A tryptophan sits on the surface of thioredoxin, just before the first of its two active-site cysteines, with its broad indole ring set among loops. That patch of thioredoxin is the target here, and the binder is a nanobody (VHH).

Target sequence: MAHKAIELTDANFEEIINSDKPVLVDFWAEWCGPCRMVGPVVEELAGDYEGRVVVGKVDVDANPQTSAKFGIRSIPTLLVFKNGQVVDKQVGAVPKNVLAQKLDGQLA

Starting nanobody: QLQLVESGGGLVQAGGSMRLSCAASRNIIDYIVGWHRQAPGKQRELVAKIDYTVPSYADSVKGRFTISRDNTKNTVYLQMNSLKVEDTAVYYCAALSIGSGDLYWGQGTQVTVSS

Backbone model:
């Protein structure tokens, strides 16, 4: 069984966000309770949008450079990228349909 | 804005003890507070956290480190006993707001354990 969301790190982040597909990125940490609730939702979206949206996760404990670059000051935070640029942002845990609506808006 | 200042680091011989302090600029009862460390060439890792009165520890420090908090002083402590050379790292205090998810980091304090 493969995990559908990919691990993003300080090393690979720039390559991945410059995909020709929209990229959803979940900024999280192990010790963050609401982050652990969002993780499964993000995995579902990775499956639902396979082939249409790249879905990744950044552990902010392990990857401080990426977190600092995008000014991540609270977790969970989700960013949507298109052509390497942030086009949408969600701070805090939200239901799957809220995130799905943001992704659908970028696929038009 | 919450500010965190670590203190208490320094040089200690293996087998020794040291206590780190994390002083917060205001009341932190509604925060989970964690001690993290980053050894040279390694990723930063959580070694202890305290959620209200409930501590938890990484396996590598369990039984040797104790986290505690004094809310009247807005301070969280890390008591480190039976120190090993591999505990050498920069130790960072972090606070995570239970309500908003806001995350604050201190600047770090160096702990060096010599043989």
């Amino acid at each position: 069984m493969a995990h559908k969301a990919i691990e993003l790190t300080d090393a690979n982040f720039e390559e991945i966000i410059n995909s020709d597909k929209p990229v959803l990125v979940d900024f999280w940490a192990e010790w963050c309770g609401p982050c652990r609730m969002v993780g499964p939702v993000v995995e579902e979206l990775a499956g639902d949008y396979e082939g249409r949206v790249v879905v990744g996760k950044v552990d902010v404990d392990a990857n401080p450079q990426t977190s600092a670059k995008f000014g991540i000051r609270s977790i969970p935070t989700l960013l949507v990228f298109k052509n390497g640029q942030v086009v949408d942002k969600q701070v805090g845990a939200v239901p799957k349909n809220v995130l799905a609506q943001k992704l659908d808006g970028q696929l038009a | 804005q919450l500010q965190l200042v670590e203190s208490g680091g320094g040089l200690v011989q293996a087998g020794g003890s040291m206590r780190l302090s994390c002083a917060a600029s205001r009341n932190i009862i509604d925060y989970i507070v964690g001690w993290h460390r980053q050894a040279p060439g390694k990723q930063r890792e959580l070694v202890a956290k305290i959620d209200y009165t409930v501590p938890s520890y990484a396996d590598s420090v369990k039984g040797r480190f104790t986290i505690s908090r004094d809310n009247t002083k807005n301070t969280v402590y890390l008591q480190m006993n039976s120190l090993k050379v591999e505990d050498t790292a920069v130790y960072y205090c972090a606070a995570l707001s239970i309500g908003s998810g806001d995350l604050y980091w201190g600047q770090g304090t160096q702990v060096t354990v010599s043989s």

The structures are computed rather than measured, as is every verdict on whether a substitution strengthens, weakens or maintains binding. Each step makes one substitution in the best design so far, called the reference, and is compared with it. Residues are numbered sequentially along each chain, without an antibody numbering scheme.

## Step 1: Leu96 to valine

We begin in the nanobody's CDR3, with valine in place of Leu96. The starting design cannot be placed reliably on thioredoxin, so we cannot say what the leucine touches. The variant is inferior by the score, and leucine stays. Its placement is also uncertain, which leaves no contacts to explain the cost of the shorter side chain.

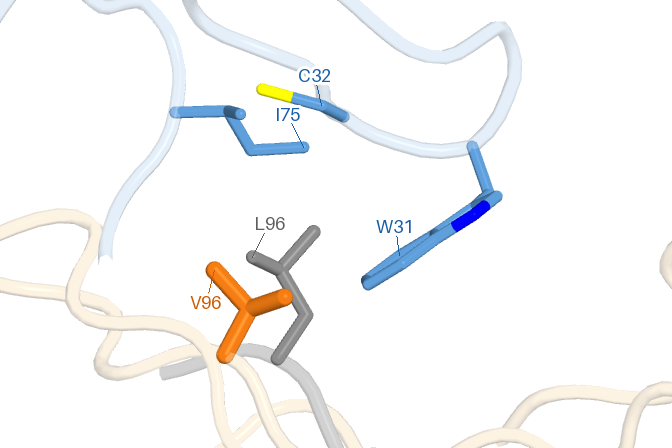
Valine in place of Leu96, with the old side chain gray, the new one orange and target residues Trp31, Cys32 and Ile75 blue. Each close-up shows one of several predicted models, with close polar atoms joined by dashes; a bond that most other predictions lack is treated as absent in the text.

## Step 2: Asp51 to glutamate

Glutamate in place of Asp51 lengthens a CDR2 side chain by one methylene and keeps its charge; the aspartate's contacts are likewise unknown. This is predicted to boost binding greatly, and the variant becomes the reference. The complex now has a defined arrangement, yet Glu51 makes no persistent contact with the target. The benefit may be indirect, perhaps through the conformation of CDR2.

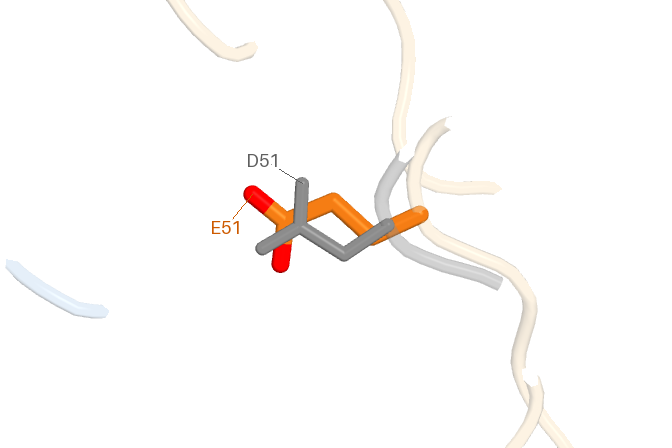
Glutamate in place of Asp51, with no target residue near enough to draw.

## Step 3: Gly101 to glutamate

Gly101 in CDR3 forms a main-chain hydrogen bond with the backbone of the target's Ile75. With glutamate in place of this glycine, the nanobody is expected to be a far weaker binder, and the reference stands. The model no longer settles on a binding mode. Two backbones this close probably leave little room for a side chain.

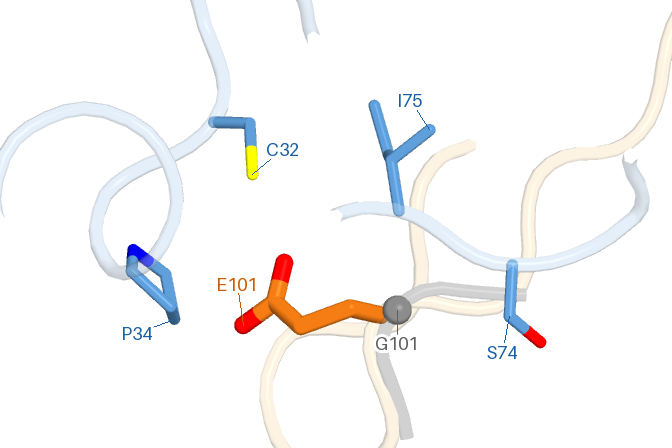
Glutamate in place of Gly101, beside target Cys32, Pro34, Ser74 and Ile75.

## Step 4: Ile32 to threonine

Threonine in place of Ile32 alters a CDR1 residue that rests against the target's tryptophan, Trp31. Predicted binding is essentially unchanged, and the reference keeps isoleucine. Threonine lies against the same ring, suggesting that a smaller, more polar beta-branched residue is enough for this contact.

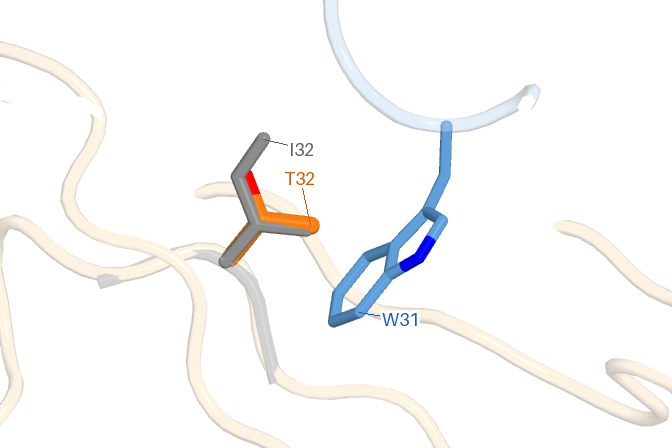
Threonine in place of Ile32, next to target Trp31.

## Step 5: Lys49 to asparagine

In CDR2, Lys49 also leans on the target's Trp31. Asparagine in place of this lysine is predicted to diminish binding and is not kept. Asn49 only grazes the tryptophan. Lysine's long run of methylenes makes a useful surface for an aromatic ring, and the short, polar amide probably cannot reach far enough to replace it.

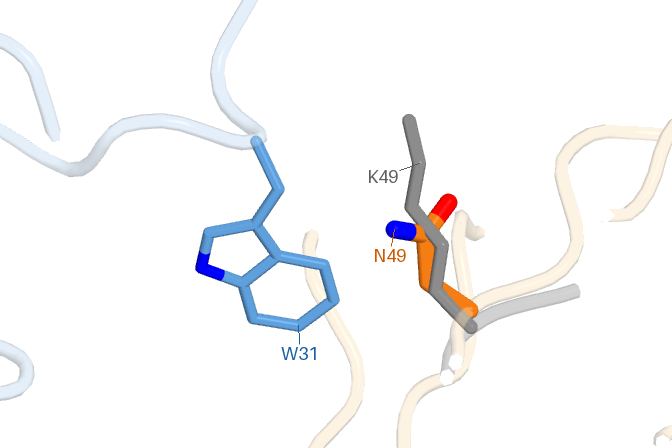
Asparagine in place of Lys49, shown with target Trp31.

## Step 6: Tyr104 to asparagine

Next comes asparagine in place of Tyr104, at the end of CDR3, where the tyrosine brushes the target's Arg73. The two designs are about level by the score, so tyrosine remains. Asn104 has no lasting contact with thioredoxin, which implies that the glancing touch on Arg73 is worth little.

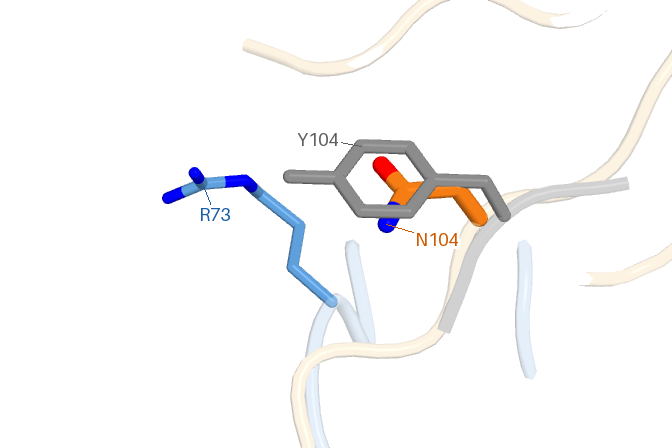
Asparagine in place of Tyr104, shown with target Arg73.

## Step 7: Tyr52 to glycine

Glycine in place of Tyr52 removes a CDR2 ring that has no consistent contact with the target. The substitution is predicted to improve binding and joins Glu51 in the reference. Gly52 does not engage the target either, so contacts offer no explanation. Glycine's wider range of backbone angles may let the loop take a more suitable shape.

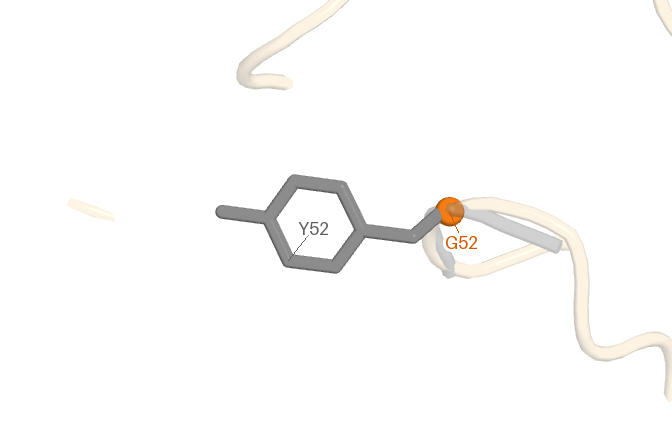
Glycine in place of Tyr52, with no target residue close enough to show.

## Step 8: Ala95 to isoleucine

Ala95, near the base of CDR3, makes only marginal contact with the target's Trp31. Isoleucine in place of this alanine is inferior by the score, and the reference holds. For all its added carbon, Ile95 still only skims the ring. The bulk may crowd the nanobody's own loops while offering the target no useful surface.

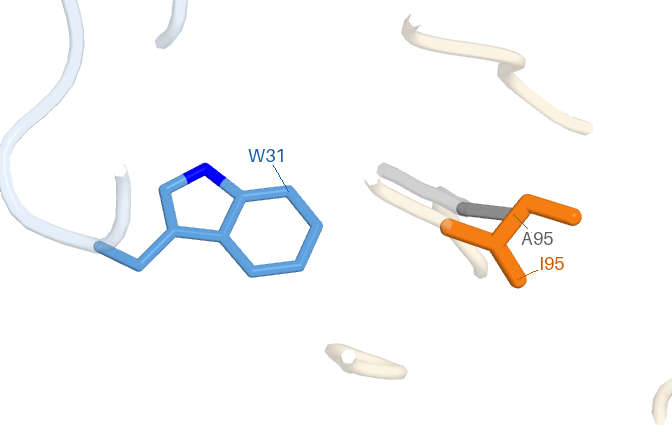
Isoleucine in place of Ala95, near target Trp31.

## Step 9: Gly101 to leucine

Leucine in place of Gly101 puts a hydrophobic side chain on the CDR3 residue whose backbone pairs with the target's Ile75. It is predicted to impair binding severely, and glycine is retained. In the model the hydrogen bond survives, Leu101 meets the target's Pro34, and the nanobody's Asp102 gains a hydrogen bond to target Ser74, so the contacts do not explain the loss. Since glutamate also fares badly here, the position probably depends on glycine's small size or backbone freedom.

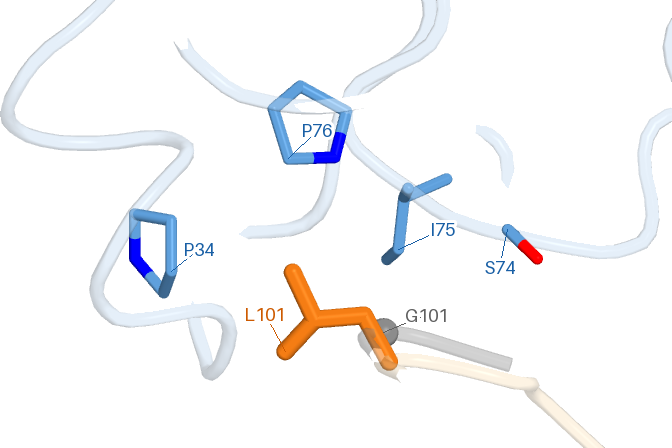
Leucine in place of Gly101, among target Pro34, Ser74, Ile75 and Pro76.

## Step 10: Ser56 to glycine

Back in CDR2, glycine goes in place of Ser56, which has no regular partner on thioredoxin. The result is expected to be a stronger binder and becomes the reference, carrying Glu51 and Gly52 with it. Gly56 finds no partner on the target either. An effect on the nanobody's local backbone is plausible, though the contacts cannot confirm it.

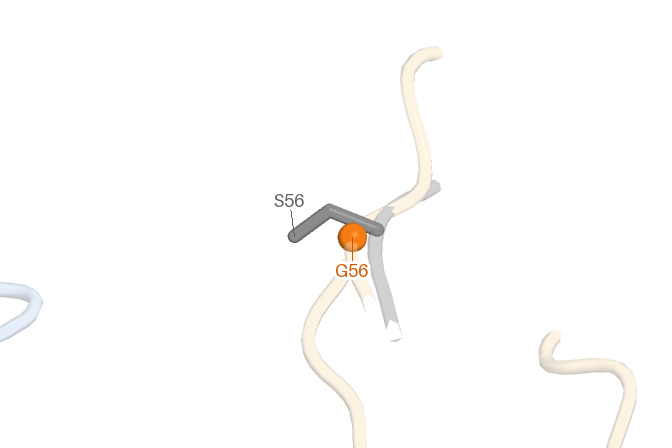
Glycine in place of Ser56, with the target's residues too distant to draw.

## Step 11: Gly34 to leucine

Gly34, at the end of CDR1, lies just within reach of the target's Trp31. Leucine in place of this glycine is far inferior by the score and is set aside. The variant has no dependable placement on the target. A likely reading is that glycine leaves space for the indole, and leucine fills it.

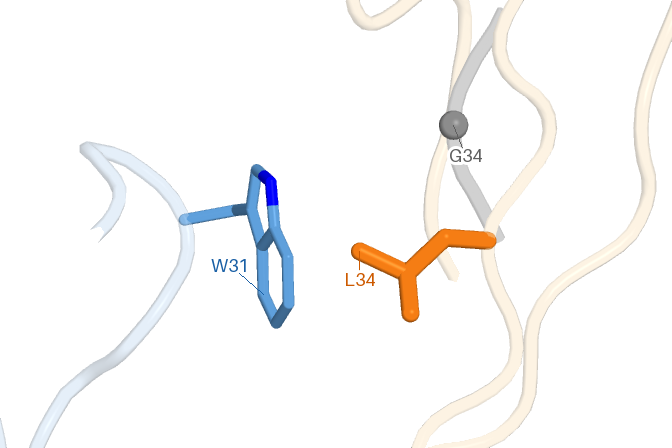
Leucine in place of Gly34, alongside target Trp31.

## Step 12: Ala95 to tyrosine

Tyrosine in place of Ala95 brings an aromatic ring to the CDR3 position that lightly touches the target's Trp31. This is predicted to diminish binding, so alanine stays. Tyr95 has no more than the same faint contact, and the nanobody's framework Arg44 loses its hydrogen bond to the backbone of target Val60. Together with the isoleucine result, this suggests that bulk here disturbs the fit of the surrounding surface.

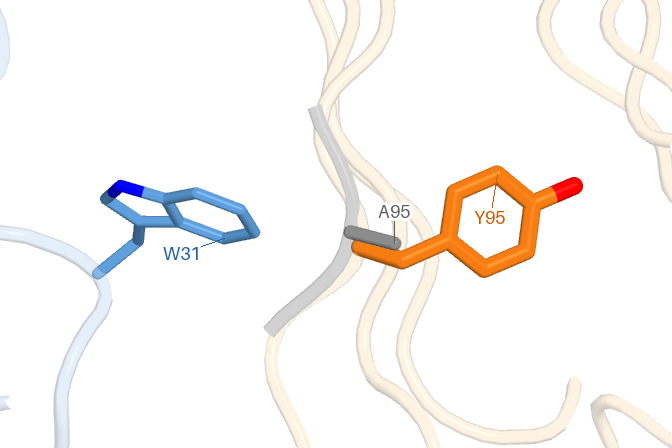
Tyrosine in place of Ala95, near target Trp31.

## Step 13: Leu96 to threonine

In the current reference, Leu96 of CDR3 nestles against the target's Trp31, Cys32 and Ile75. With threonine in place of that leucine, we expect a much weaker binder, and the reference is unchanged. No reliable complex emerges. Threonine, like valine earlier, is short and beta-branched and probably cannot span this nonpolar patch; its hydroxyl would also be costly to bury.

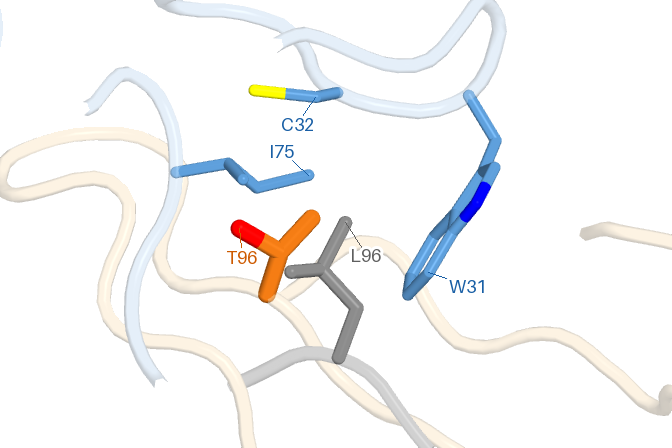
Threonine in place of Leu96, with target Trp31, Cys32 and Ile75.

## Step 14: Leu96 to tryptophan

Tryptophan in place of Leu96 presents a much larger side chain to the same three target residues. By the score it is far inferior, and leucine is kept. Trp96 retains those contacts, reaches target Pro34 and hydrogen-bonds to the backbone of target Ile75, against which the nanobody's Leu103 now also rests. The added contacts do not account for the outcome. With smaller and larger replacements both losing, the patch seems to select for leucine's shape, perhaps accommodating an indole only under strain.

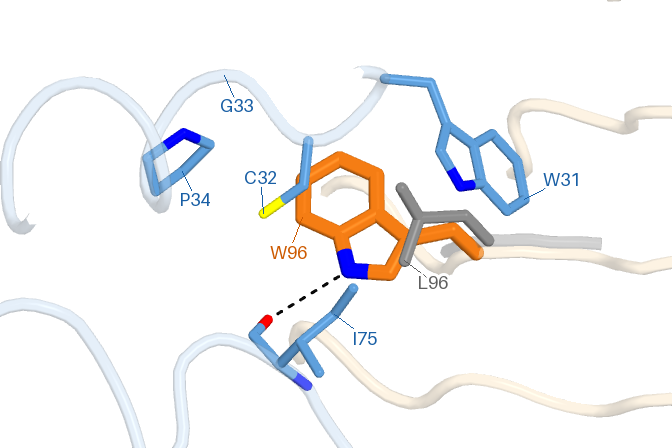
Tryptophan in place of Leu96, with target Trp31, Cys32, Gly33, Pro34 and Ile75.

## Step 15: Val33 to tyrosine

Val33 in CDR1 has only a glancing contact with the target's Trp31. Tyrosine in place of this valine is predicted to impair binding and is not carried forward. Its contact with the ring remains slight, although the nanobody's Leu46 now meets target Glu30. This position usually faces the core of an antibody domain, so a large ring may distort the support beneath CDR1.

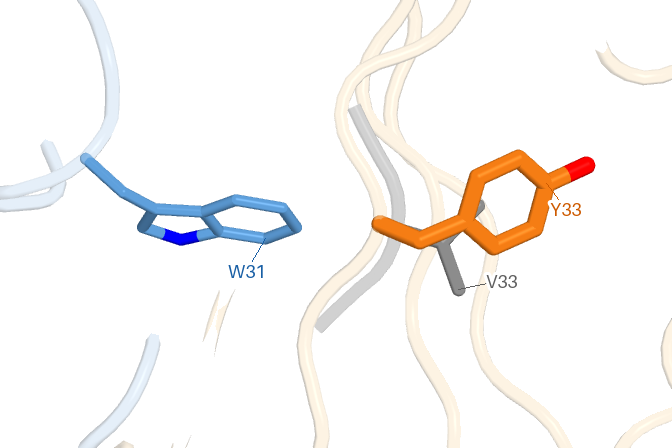
Tyrosine in place of Val33, shown with target Trp31.

## Step 16: Ala94 to tryptophan

At the start of CDR3, tryptophan goes in place of Ala94, which sits directly against the target's Trp31. Predicted binding falls sharply, and the reference keeps alanine. The variant cannot be positioned with confidence. Most likely a methyl group lets the target's indole come close, whereas a second indole competes for the same space.

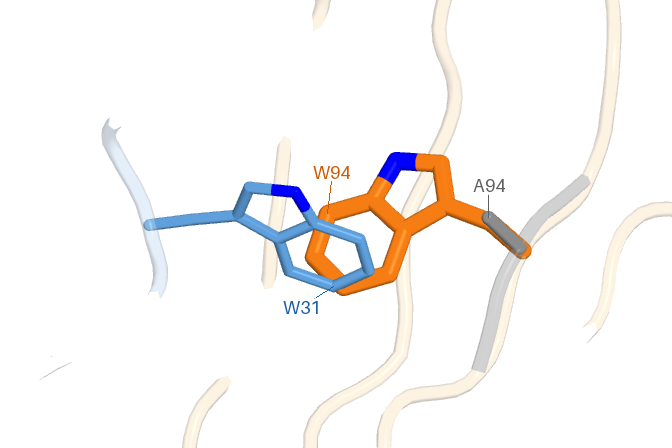
Tryptophan in place of Ala94, with the variant laid onto the reference's pose beside target Trp31.

## Step 17: Leu103 to aspartate

Leu103 of CDR3 presses on the target's Trp31, and its main chain hydrogen-bonds to the backbone of target Arg73. Aspartate in place of this leucine is predicted to diminish binding greatly, so it is not adopted. The model loses its defined binding mode. A short carboxylate is a poor partner for the face of an indole, and losing the hydrophobic contact may unsettle the backbone pairing too.

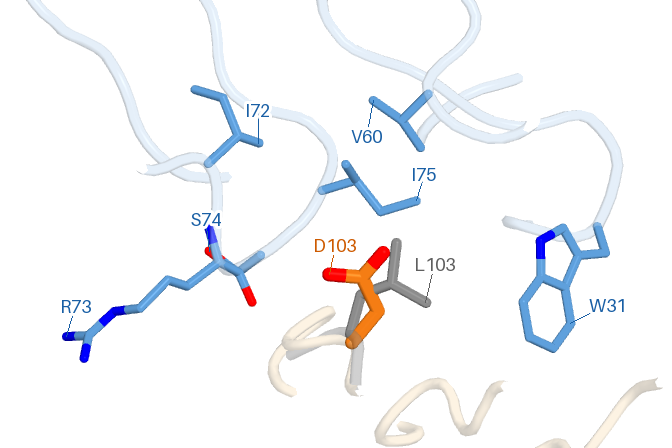
Aspartate in place of Leu103, laid onto the reference's pose with target Trp31, Val60, Ile72, Arg73, Ser74 and Ile75.

## The resulting design and its interface

The best design overall is the reference from step 10, with glutamate in place of Asp51 and glycine in place of both Tyr52 and Ser56. It is far superior to the start by the score, and its interface is modelled with confidence.

Final nanobody: QLQLVESGGGLVQAGGSMRLSCAASRNIIDYIVGWHRQAPGKQRELVAKIEGTVPGYADSVKGRFTISRDNTKNTVYLQMNSLKVEDTAVYYCAALSIGSGDLYWGQGTQVTVSS

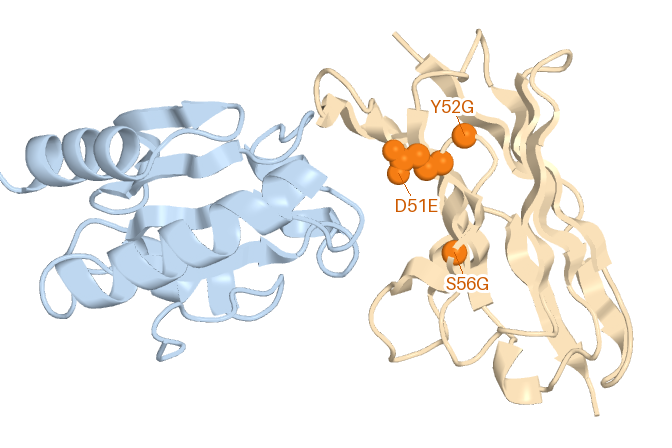
The whole final complex, with thioredoxin pale blue, the nanobody pale orange and the side chains that differ from the start as orange spheres.

Above all, the predictions favor a close, largely hydrophobic fit around thioredoxin's Trp31, supplied by the nanobody's Ile32, Leu46, Ala94, Leu96 and Leu103. Leucine is preferred at 96, where it also covers target Cys32 and Ile75, and is much preferred to aspartate at 103. Positions 34 and 94 do far better small, position 32 tolerates threonine, and lysine is favored over asparagine at 49.

Around this center, the CDR3 backbone pairs with target Ile75 through Gly101 and with target Arg73 through Leu103. The framework contributes as well: His36 lies against target Trp31 and hydrogen-bonds to Asp61, while Arg44 bonds to the backbone of target Val60 and Asp61 and rests on Pro64. The nanobody's Gln43 meets target Ala62, and its Trp105 meets target Asp61. None of these framework positions is varied, so their preferences remain untested.

In CDR2, the predictions favor Glu51, Gly52 and Gly56, although none holds a steady contact with the target. They argue against added bulk at nanobody positions 33, 34, 94 and 95, against replacing Gly101, and against short polar residues at 96 or 103. On this surface, extra contacts from a larger side chain are no assurance of stronger predicted binding, and the favored designs leave room for the target's tryptophan.